# Side-chain replacements in a nanobody against a bacterial RNA-binding protein

The target was a bacterial RNA-binding protein, or possibly one domain of it: MEIKIKDEYIKLDQLLKFANLVASGGEAKEVIKQGMVLVNGEIETRRGKKIRPSDIVSFADEEIMVK

The starting nanobody, numbered sequentially rather than by an antibody scheme, was: QVQLVESGGGLVQPGGSLRLSCVASGFTISSDSGAFMGWFRQAPGKEREGLSRIELGSSSTTSYSDSVKGRFTISRDNAKNTVYLQMNSLKPEDTAVYYCARRRPRRGSGLGDAYWGQGTQVTVSS

Modelled complex:
Amino acid sequence: MEIKIKDEYIKLDQLLKFANLVASGGEAKEVIKQGMVLVNGEIETRRGKKIRPSDIVSFADEEIMVK
Amino acid sequence: QVQLVESGGGLVQPGGSLRLSCVASGFTISSDSGAFMGWFRQAPGKEREGLSRIELGSSSTTSYSDSVKGRFTISRDNAKNTVYLQMNSLKPEDTAVYYCARRRPRRGSGLGDAYWGQGTQVTVSS
């Protein structure tokens, strides 16, 4: 899926919530910390990771291209 | 019944190396498409963190967290139904209980289903 952002970046936990891949910020924190989320093919464990246009975020067989 | 058994932990000096093994039973890692096996660690007073994962089934794509990339290598041996973590250039901050897990990420299920090993202690003395 593609998600367009207005700002320079969106935090990773906020992106997962916005994409409806998690139900809450608490769920986002847990899946990120447990290495379930990839950013550009690598494990990202920081819930506040800044995701910028052109980044690809992967979780639960979904790919998010941020624009 | 799925079972994962870790081994290979111990005491090591900074700069040293250890190889962890995770023997799987109750499923065949070479045919478990859609899942991954990964290594995780938990230090005293900290939450468990994911370090590395390898896709199961016919793909063997690997991924690493920034904290271990370049120092740790995950691999698997399908004939032995085993996943390994080669840990090089160990630092005191790598001291933790290391866990092997089989995970199947699922949308909207939080952490999804997981099978965990018992953990193996790694201690890097300063």

All structures and effects on binding were predicted by computation, and none was measured.

Step 1. Relative to the starting design, G108R in CDR3 seemed to favor complex formation in the prediction. Gly108 had offered only a backbone-to-backbone hydrogen bond with target Leu21. Arginine kept that bond, lay along the target loop from Asn20 to Ala23, and hydrogen-bonded to Asn20 and the backbone of Val22. The backbone of binder Ser109 also gained a bond to target Glu27. A long side chain with a polar tip apparently suited this loop, and the variant became the parent, the best design so far and the basis for further replacements.

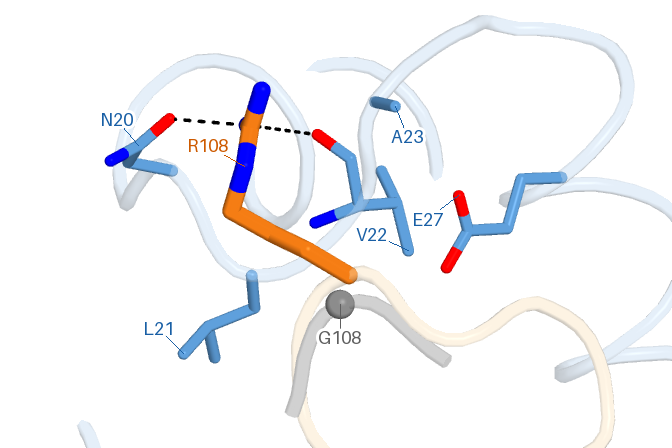
G108R beside target Asn20 to Ala23 and Glu27, with the old side chain in gray, the new one in orange and target residues in blue. These views use one predicted model apiece and draw its polar contacts as dashes; the text counts only contacts that most of the models share.

Step 2. The CDR2 replacement R53A lowered predicted affinity. Arg53 had rested against target Leu38 and Ile43 and hydrogen-bonded to the backbone of target Met36, whereas alanine only grazed the surface. The nanobody shifted, and although its Phe36 and Thr61 found new packing, its Ser63 and Tyr64 lost their hydrogen bonds to the target stretch from Gly41 to Ile43. Arg53 probably helped hold the neighboring framework in register, and it was retained.

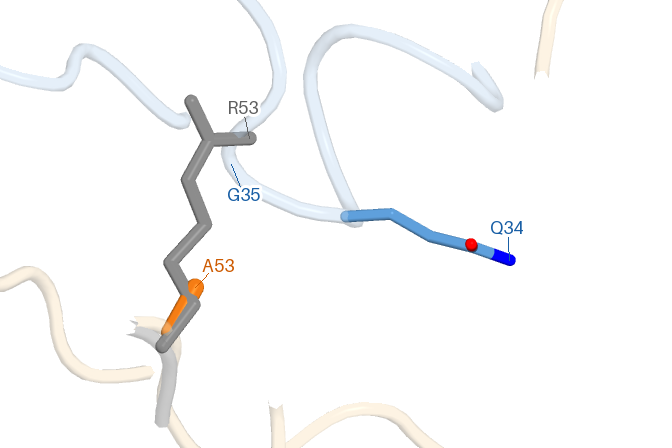
R53A near target Gln34 and Gly35, with the old binder laid onto the new pose.

Step 3. The predicted effect of R106D in CDR3 was weaker binding. Arg106 had only brushed target Phe59 and Ala60, yet the aspartate variant could not be placed reliably on the target. Such marginal contacts did not explain the loss, and the parent stood.

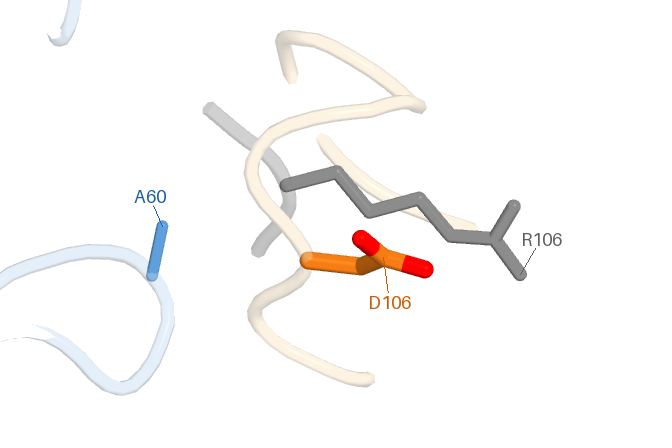
R106D beside target Ala60.

Step 4. Against the parent, G110S in CDR3 likely tied on predicted binding. Serine preserved the backbone hydrogen bond to target Glu27 and added packing against target Met36 and Phe59. Binder Arg103 gained a hydrogen bond to target Gln34, while binder Leu111 traded its contact with that residue for one with Glu27. There was evidently room for a small side chain, but it brought no net advantage and was not adopted.

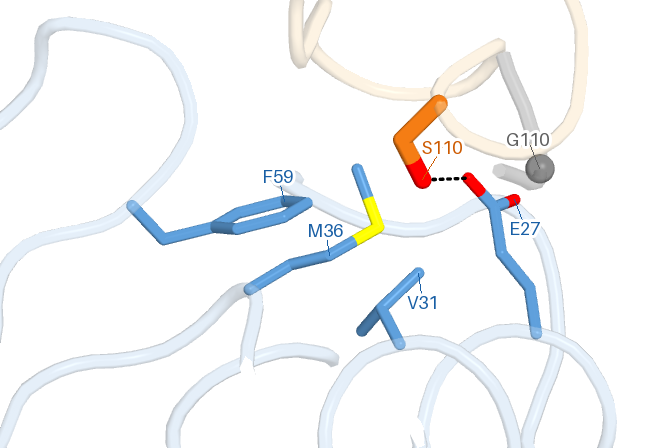
G110S among target Glu27, Val31, Met36 and Phe59.

Step 5. For binding to the target, R108S was predicted to be harmful. Serine kept the backbone pairing with target Leu21 and bonded to the backbone of Asn20, but gave up the arginine's packing along that loop. Binder Arg107 and Ser109 also lost their hydrogen bonds to target Asn20 and Glu27, respectively. Serine seemed too short to cover the loop and steady its neighbors, so Arg108 stayed.

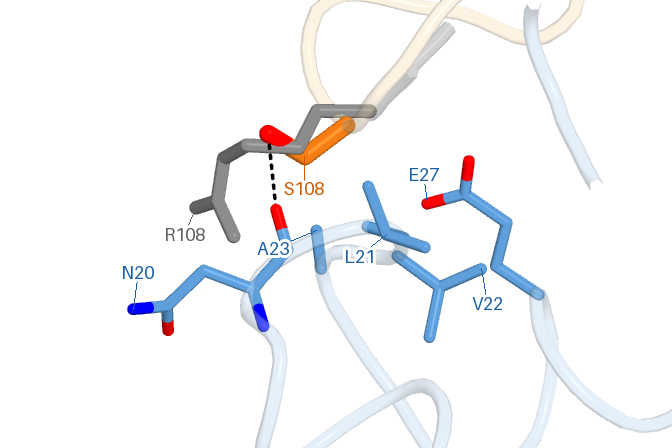
R108S beside target Asn20 to Ala23 and Glu27.

Step 6. The computed effect of S109R on binding, judged against the parent, was neutral. Both residues at this CDR3 position bonded to target Glu27 through the backbone, and arginine formed no salt bridge despite the nearby acid. The interaction appeared to belong to the main chain, and Ser109 was kept.

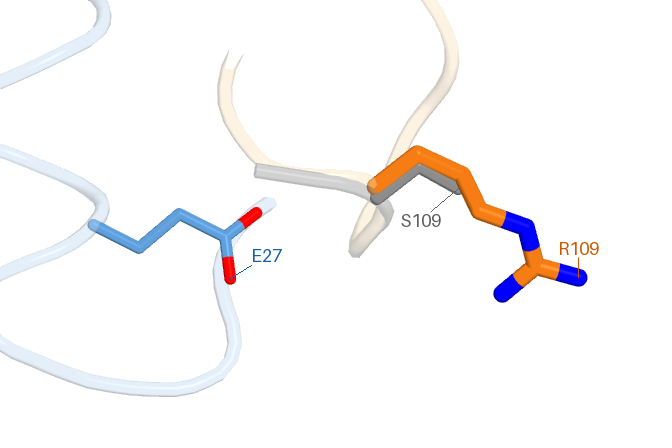
S109R beside target Glu27.

Step 7. Relative to the parent, R106G seemed to strongly disfavor complex formation in the model. The arginine's glancing contacts with target Phe59 and Ala60 gave way to a complex with no dependable arrangement. Glycine may have made CDR3 too flexible, although the contacts themselves could not account for so large a loss. The replacement was dropped.

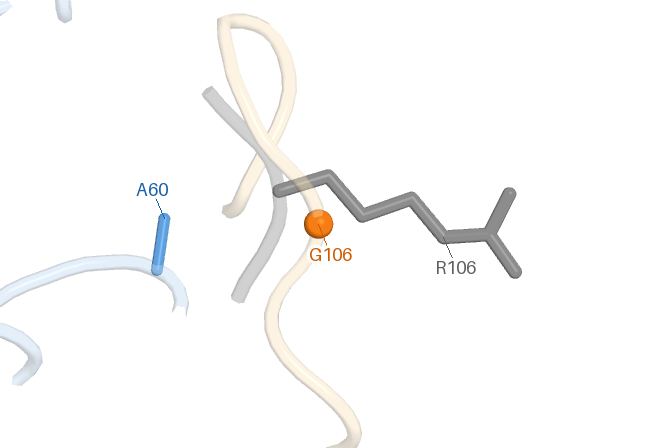
R106G beside target Ala60.

Step 8. Introducing S109P reduced the nanobody's predicted affinity. Ser109 had used its backbone to bond to target Glu27, and the proline variant had no well-defined binding mode. Proline lacks an amide hydrogen and restricts backbone geometry, either of which could explain why it fared poorly where arginine had been tolerated. The parent was unchanged.

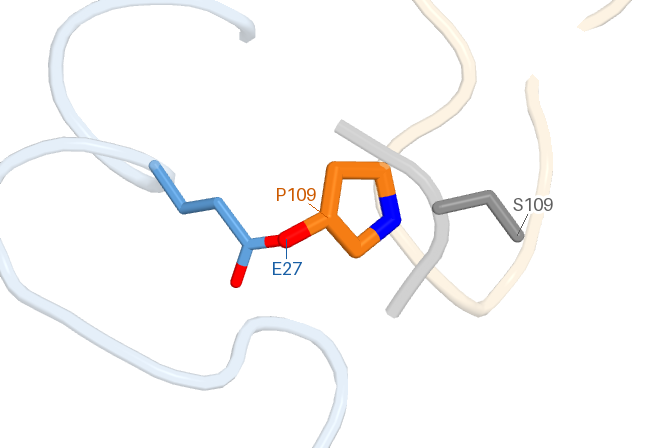
S109P beside target Glu27.

Step 9. The predicted effect of R107N in CDR3 was much weaker binding. Arg107 had made a hydrogen bond to the backbone of target Asn20, leaned on Leu21 and formed a salt bridge with Glu62. With the shorter, uncharged asparagine, the nanobody's position became uncertain. Reach and positive charge probably allowed arginine to link these separate parts of the target, and it was retained.

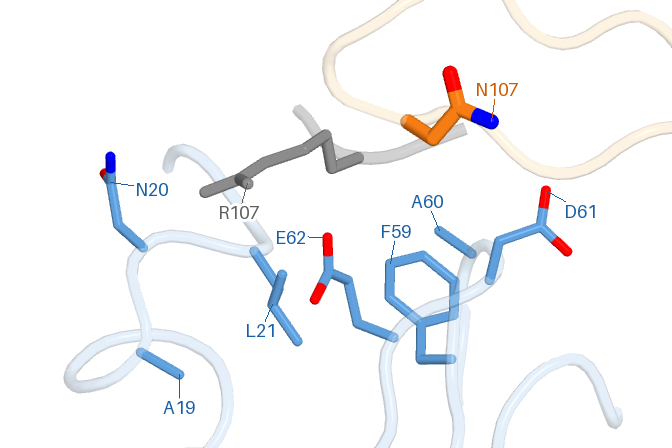
R107N laid onto the earlier design's pose, near target Ala19 to Leu21 and Phe59 to Glu62.

Step 10. Against the parent, R107S likely lost on computed binding by a wide margin. Serine is too small to span target Asn20, Leu21 and Glu62 as arginine had, and again no trustworthy complex emerged. Polarity alone thus seemed insufficient, although neither replacement separated the need for length from the need for charge. Arg107 stayed.

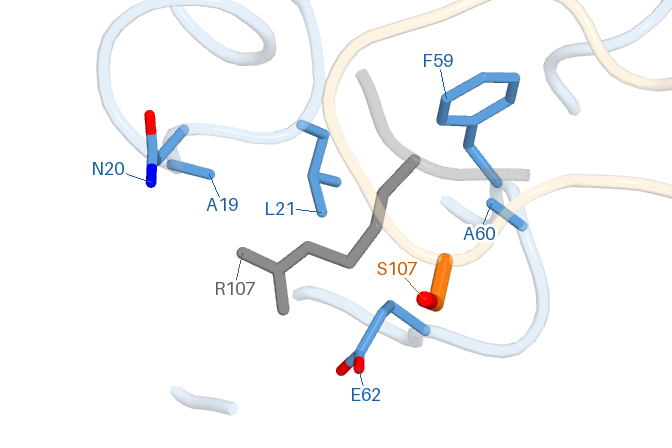
R107S laid onto the earlier design's pose, near target Ala19 to Leu21, Phe59, Ala60 and Glu62.

Step 11. For modelled binding, F36T in CDR1 was harmful. Phe36 made only faint contact with target Gly35 in this parent, and threonine made no lasting contact at all. Elsewhere, binder Ser63 gained packing on target Leu38 and binder Asp66 was no longer near the like-charged target Glu44, but binder Arg53 lost its packing on target Ile43. The aromatic ring may have supported neighboring side chains, and it was kept.

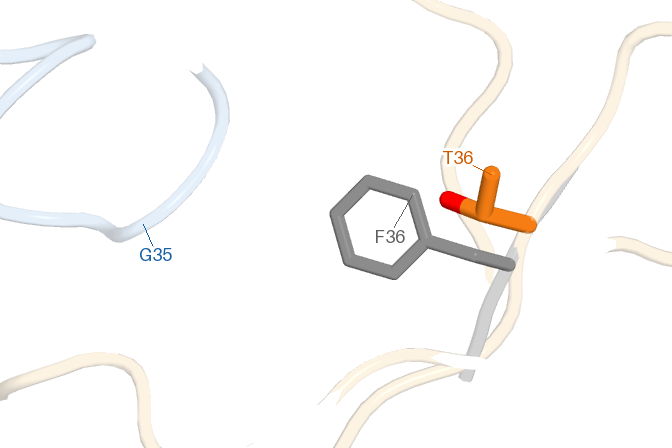
F36T near target Gly35.

Step 12. The predicted effect of R103M in CDR3, judged against the parent, was an improvement in binding. Both side chains lay against target Met36. With methionine, binder Phe40 also reached that residue, and binder Arg48 added packing and a hydrogen bond to target Gln34, although binder Arg108 stopped packing on target Leu21. An uncharged, nonpolar partner probably suited the target's methionine better and let the framework settle around it. This variant, carrying G108R and R103M, became the parent.

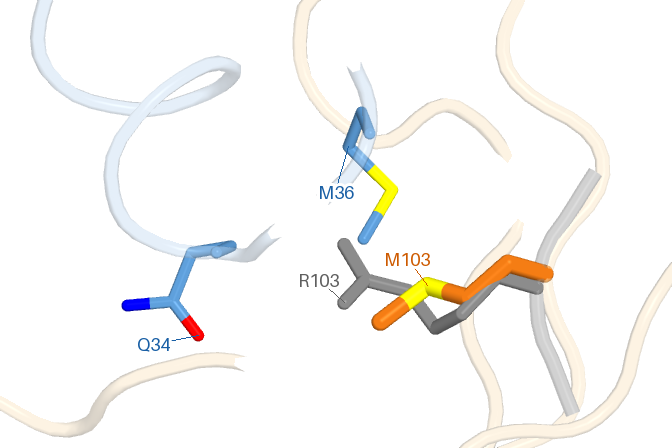
R103M beside target Gln34 and Met36.

Step 13. Relative to the new parent, I29L in CDR1 was computed to favor complex formation. Neither isoleucine nor leucine touched the target consistently, so the contacts offered no explanation. An effect on the nanobody's own loop packing was possible but not shown. The replacement was carried forward with G108R and R103M.

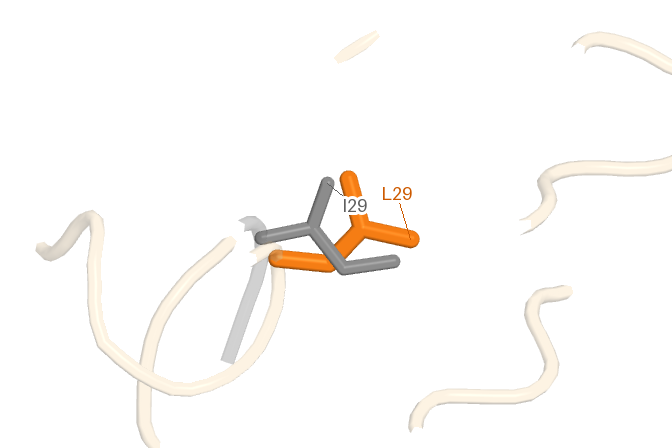
I29L, with no target residue close enough to be drawn.

Step 14. The replacement R108F lowered modelled affinity. Phenylalanine covered the target loop from Asn20 to Ala23 and preserved the backbone pairing with Leu21, but could not make the arginine's hydrogen bonds to Asn20 and the Val22 backbone. Because the packing survived, the result suggested that the polar, charged tip mattered as well as bulk. Arg108 remained.

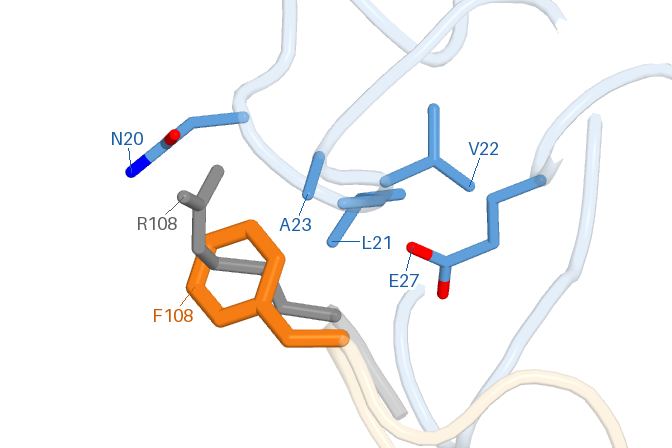
R108F beside target Asn20 to Ala23 and Glu27.

Step 15. The predicted effect of S60G in CDR2 was that binding became neither stronger nor weaker. This binder position had no persistent contact with the target before or after, consistent with a hydroxyl group that contributed little to recognition. The replacement was not carried forward.

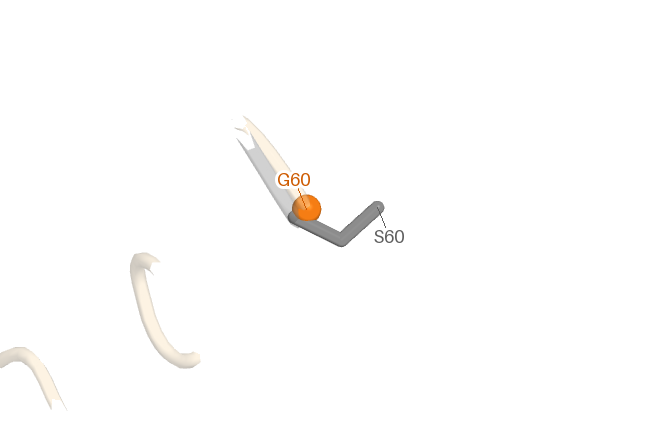
S60G, with no target residue near enough to be shown.

Step 16. Against the parent, R106F likely lost on modelled binding. Phenylalanine only skimmed target Ala60, much as arginine had skimmed Phe59 and Ala60, and binder Arg53 lost its packing on target Ile43. Bulk alone did not substitute for arginine, which was retained. Together with the aspartate and glycine results, this suggested an indirect role through charge or loop conformation.

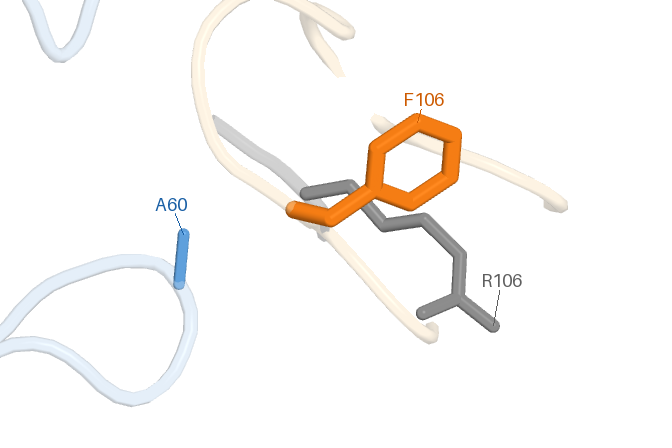
R106F beside target Ala60.

Step 17. For binding to the target, F36M was predicted to be detrimental. In this parent, binder Phe36 rested on target Met36, which the new methionine scarcely reached. Binder Arg48 and Leu111 also lost their packing on target Gln34 and Val31, respectively. As with threonine, the loss extended to other residues, suggesting that the rigid ring helped shape the binding surface. Phe36 stayed.

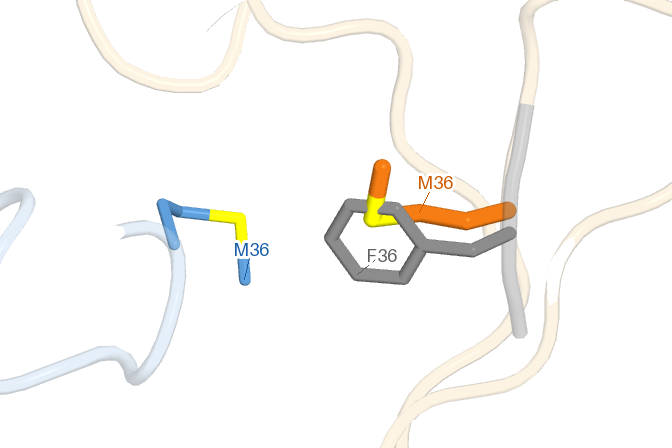
The binder replacement F36M beside the target's own Met36.

Step 18. The expected effect of R108E on binding, judged against the parent, was a reduction. Glutamate kept the backbone bond with target Leu21 and the packing on Val22 and Ala23, but lost contact with Asn20 and the hydrogen bond to the Val22 backbone. A carboxylate cannot donate hydrogen bonds as arginine does, which probably contributed to the loss. The replacement was discarded.

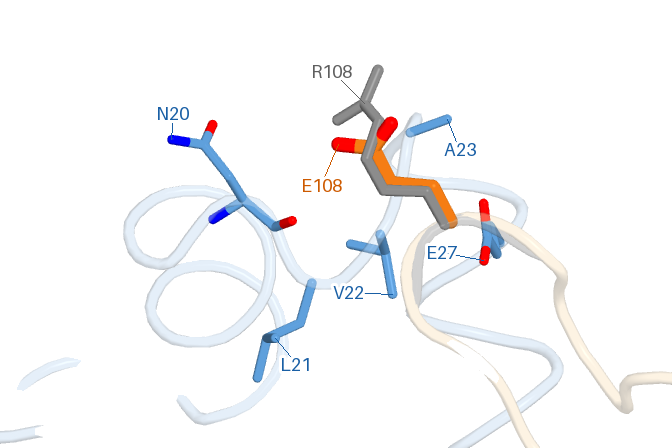
R108E beside target Asn20 to Ala23 and Glu27.

The best design was that of step 13, combining I29L, R103M and G108R: QVQLVESGGGLVQPGGSLRLSCVASGFTLSSDSGAFMGWFRQAPGKEREGLSRIELGSSSTTSYSDSVKGRFTISRDNAKNTVYLQMNSLKPEDTAVYYCARMRPRRRSGLGDAYWGQGTQVTVSS

It was predicted to bind far better than the starting nanobody, with moderate confidence in the modelled interface.

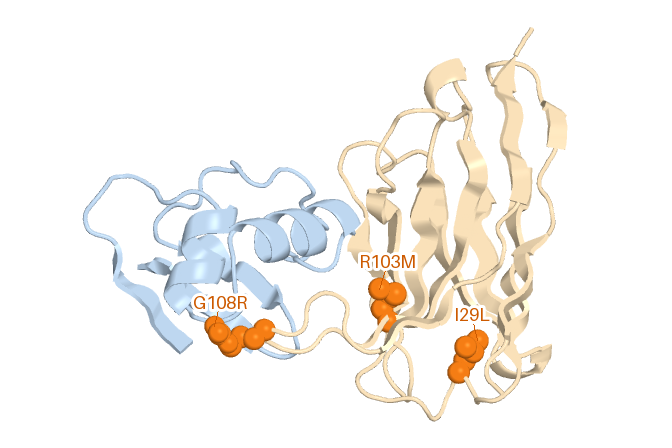
The whole final complex, with the target in pale blue, the binder in pale orange and the side chains that differ from the start as orange spheres.

The predictions favored a binder that met the target loop from Asn20 to Ala23 with long, positively charged hydrogen-bond donors, namely arginines at 107 and 108. Shortening residue 107 was especially costly, although its salt bridge to target Glu62 was absent from the final model. Around target Met36 they favored nonpolar partners, with methionine at binder position 103 and phenylalanine at 36. Binder Arg53 appeared to secure the patch at target Leu38 and Ile43, while the backbone at binder positions 109 and 110 engaged target Glu27.

The predictions argued against proline at binder position 109, alanine at 53, threonine or methionine at 36, and small, aromatic or acidic residues at 108. Adding side-chain bulk with S109R or G110S gained nothing. Arginine at 106 and leucine at 29 were both preferred despite little or no contact with the target, so the favored binder also depended on residues at and beyond the edge of the interface.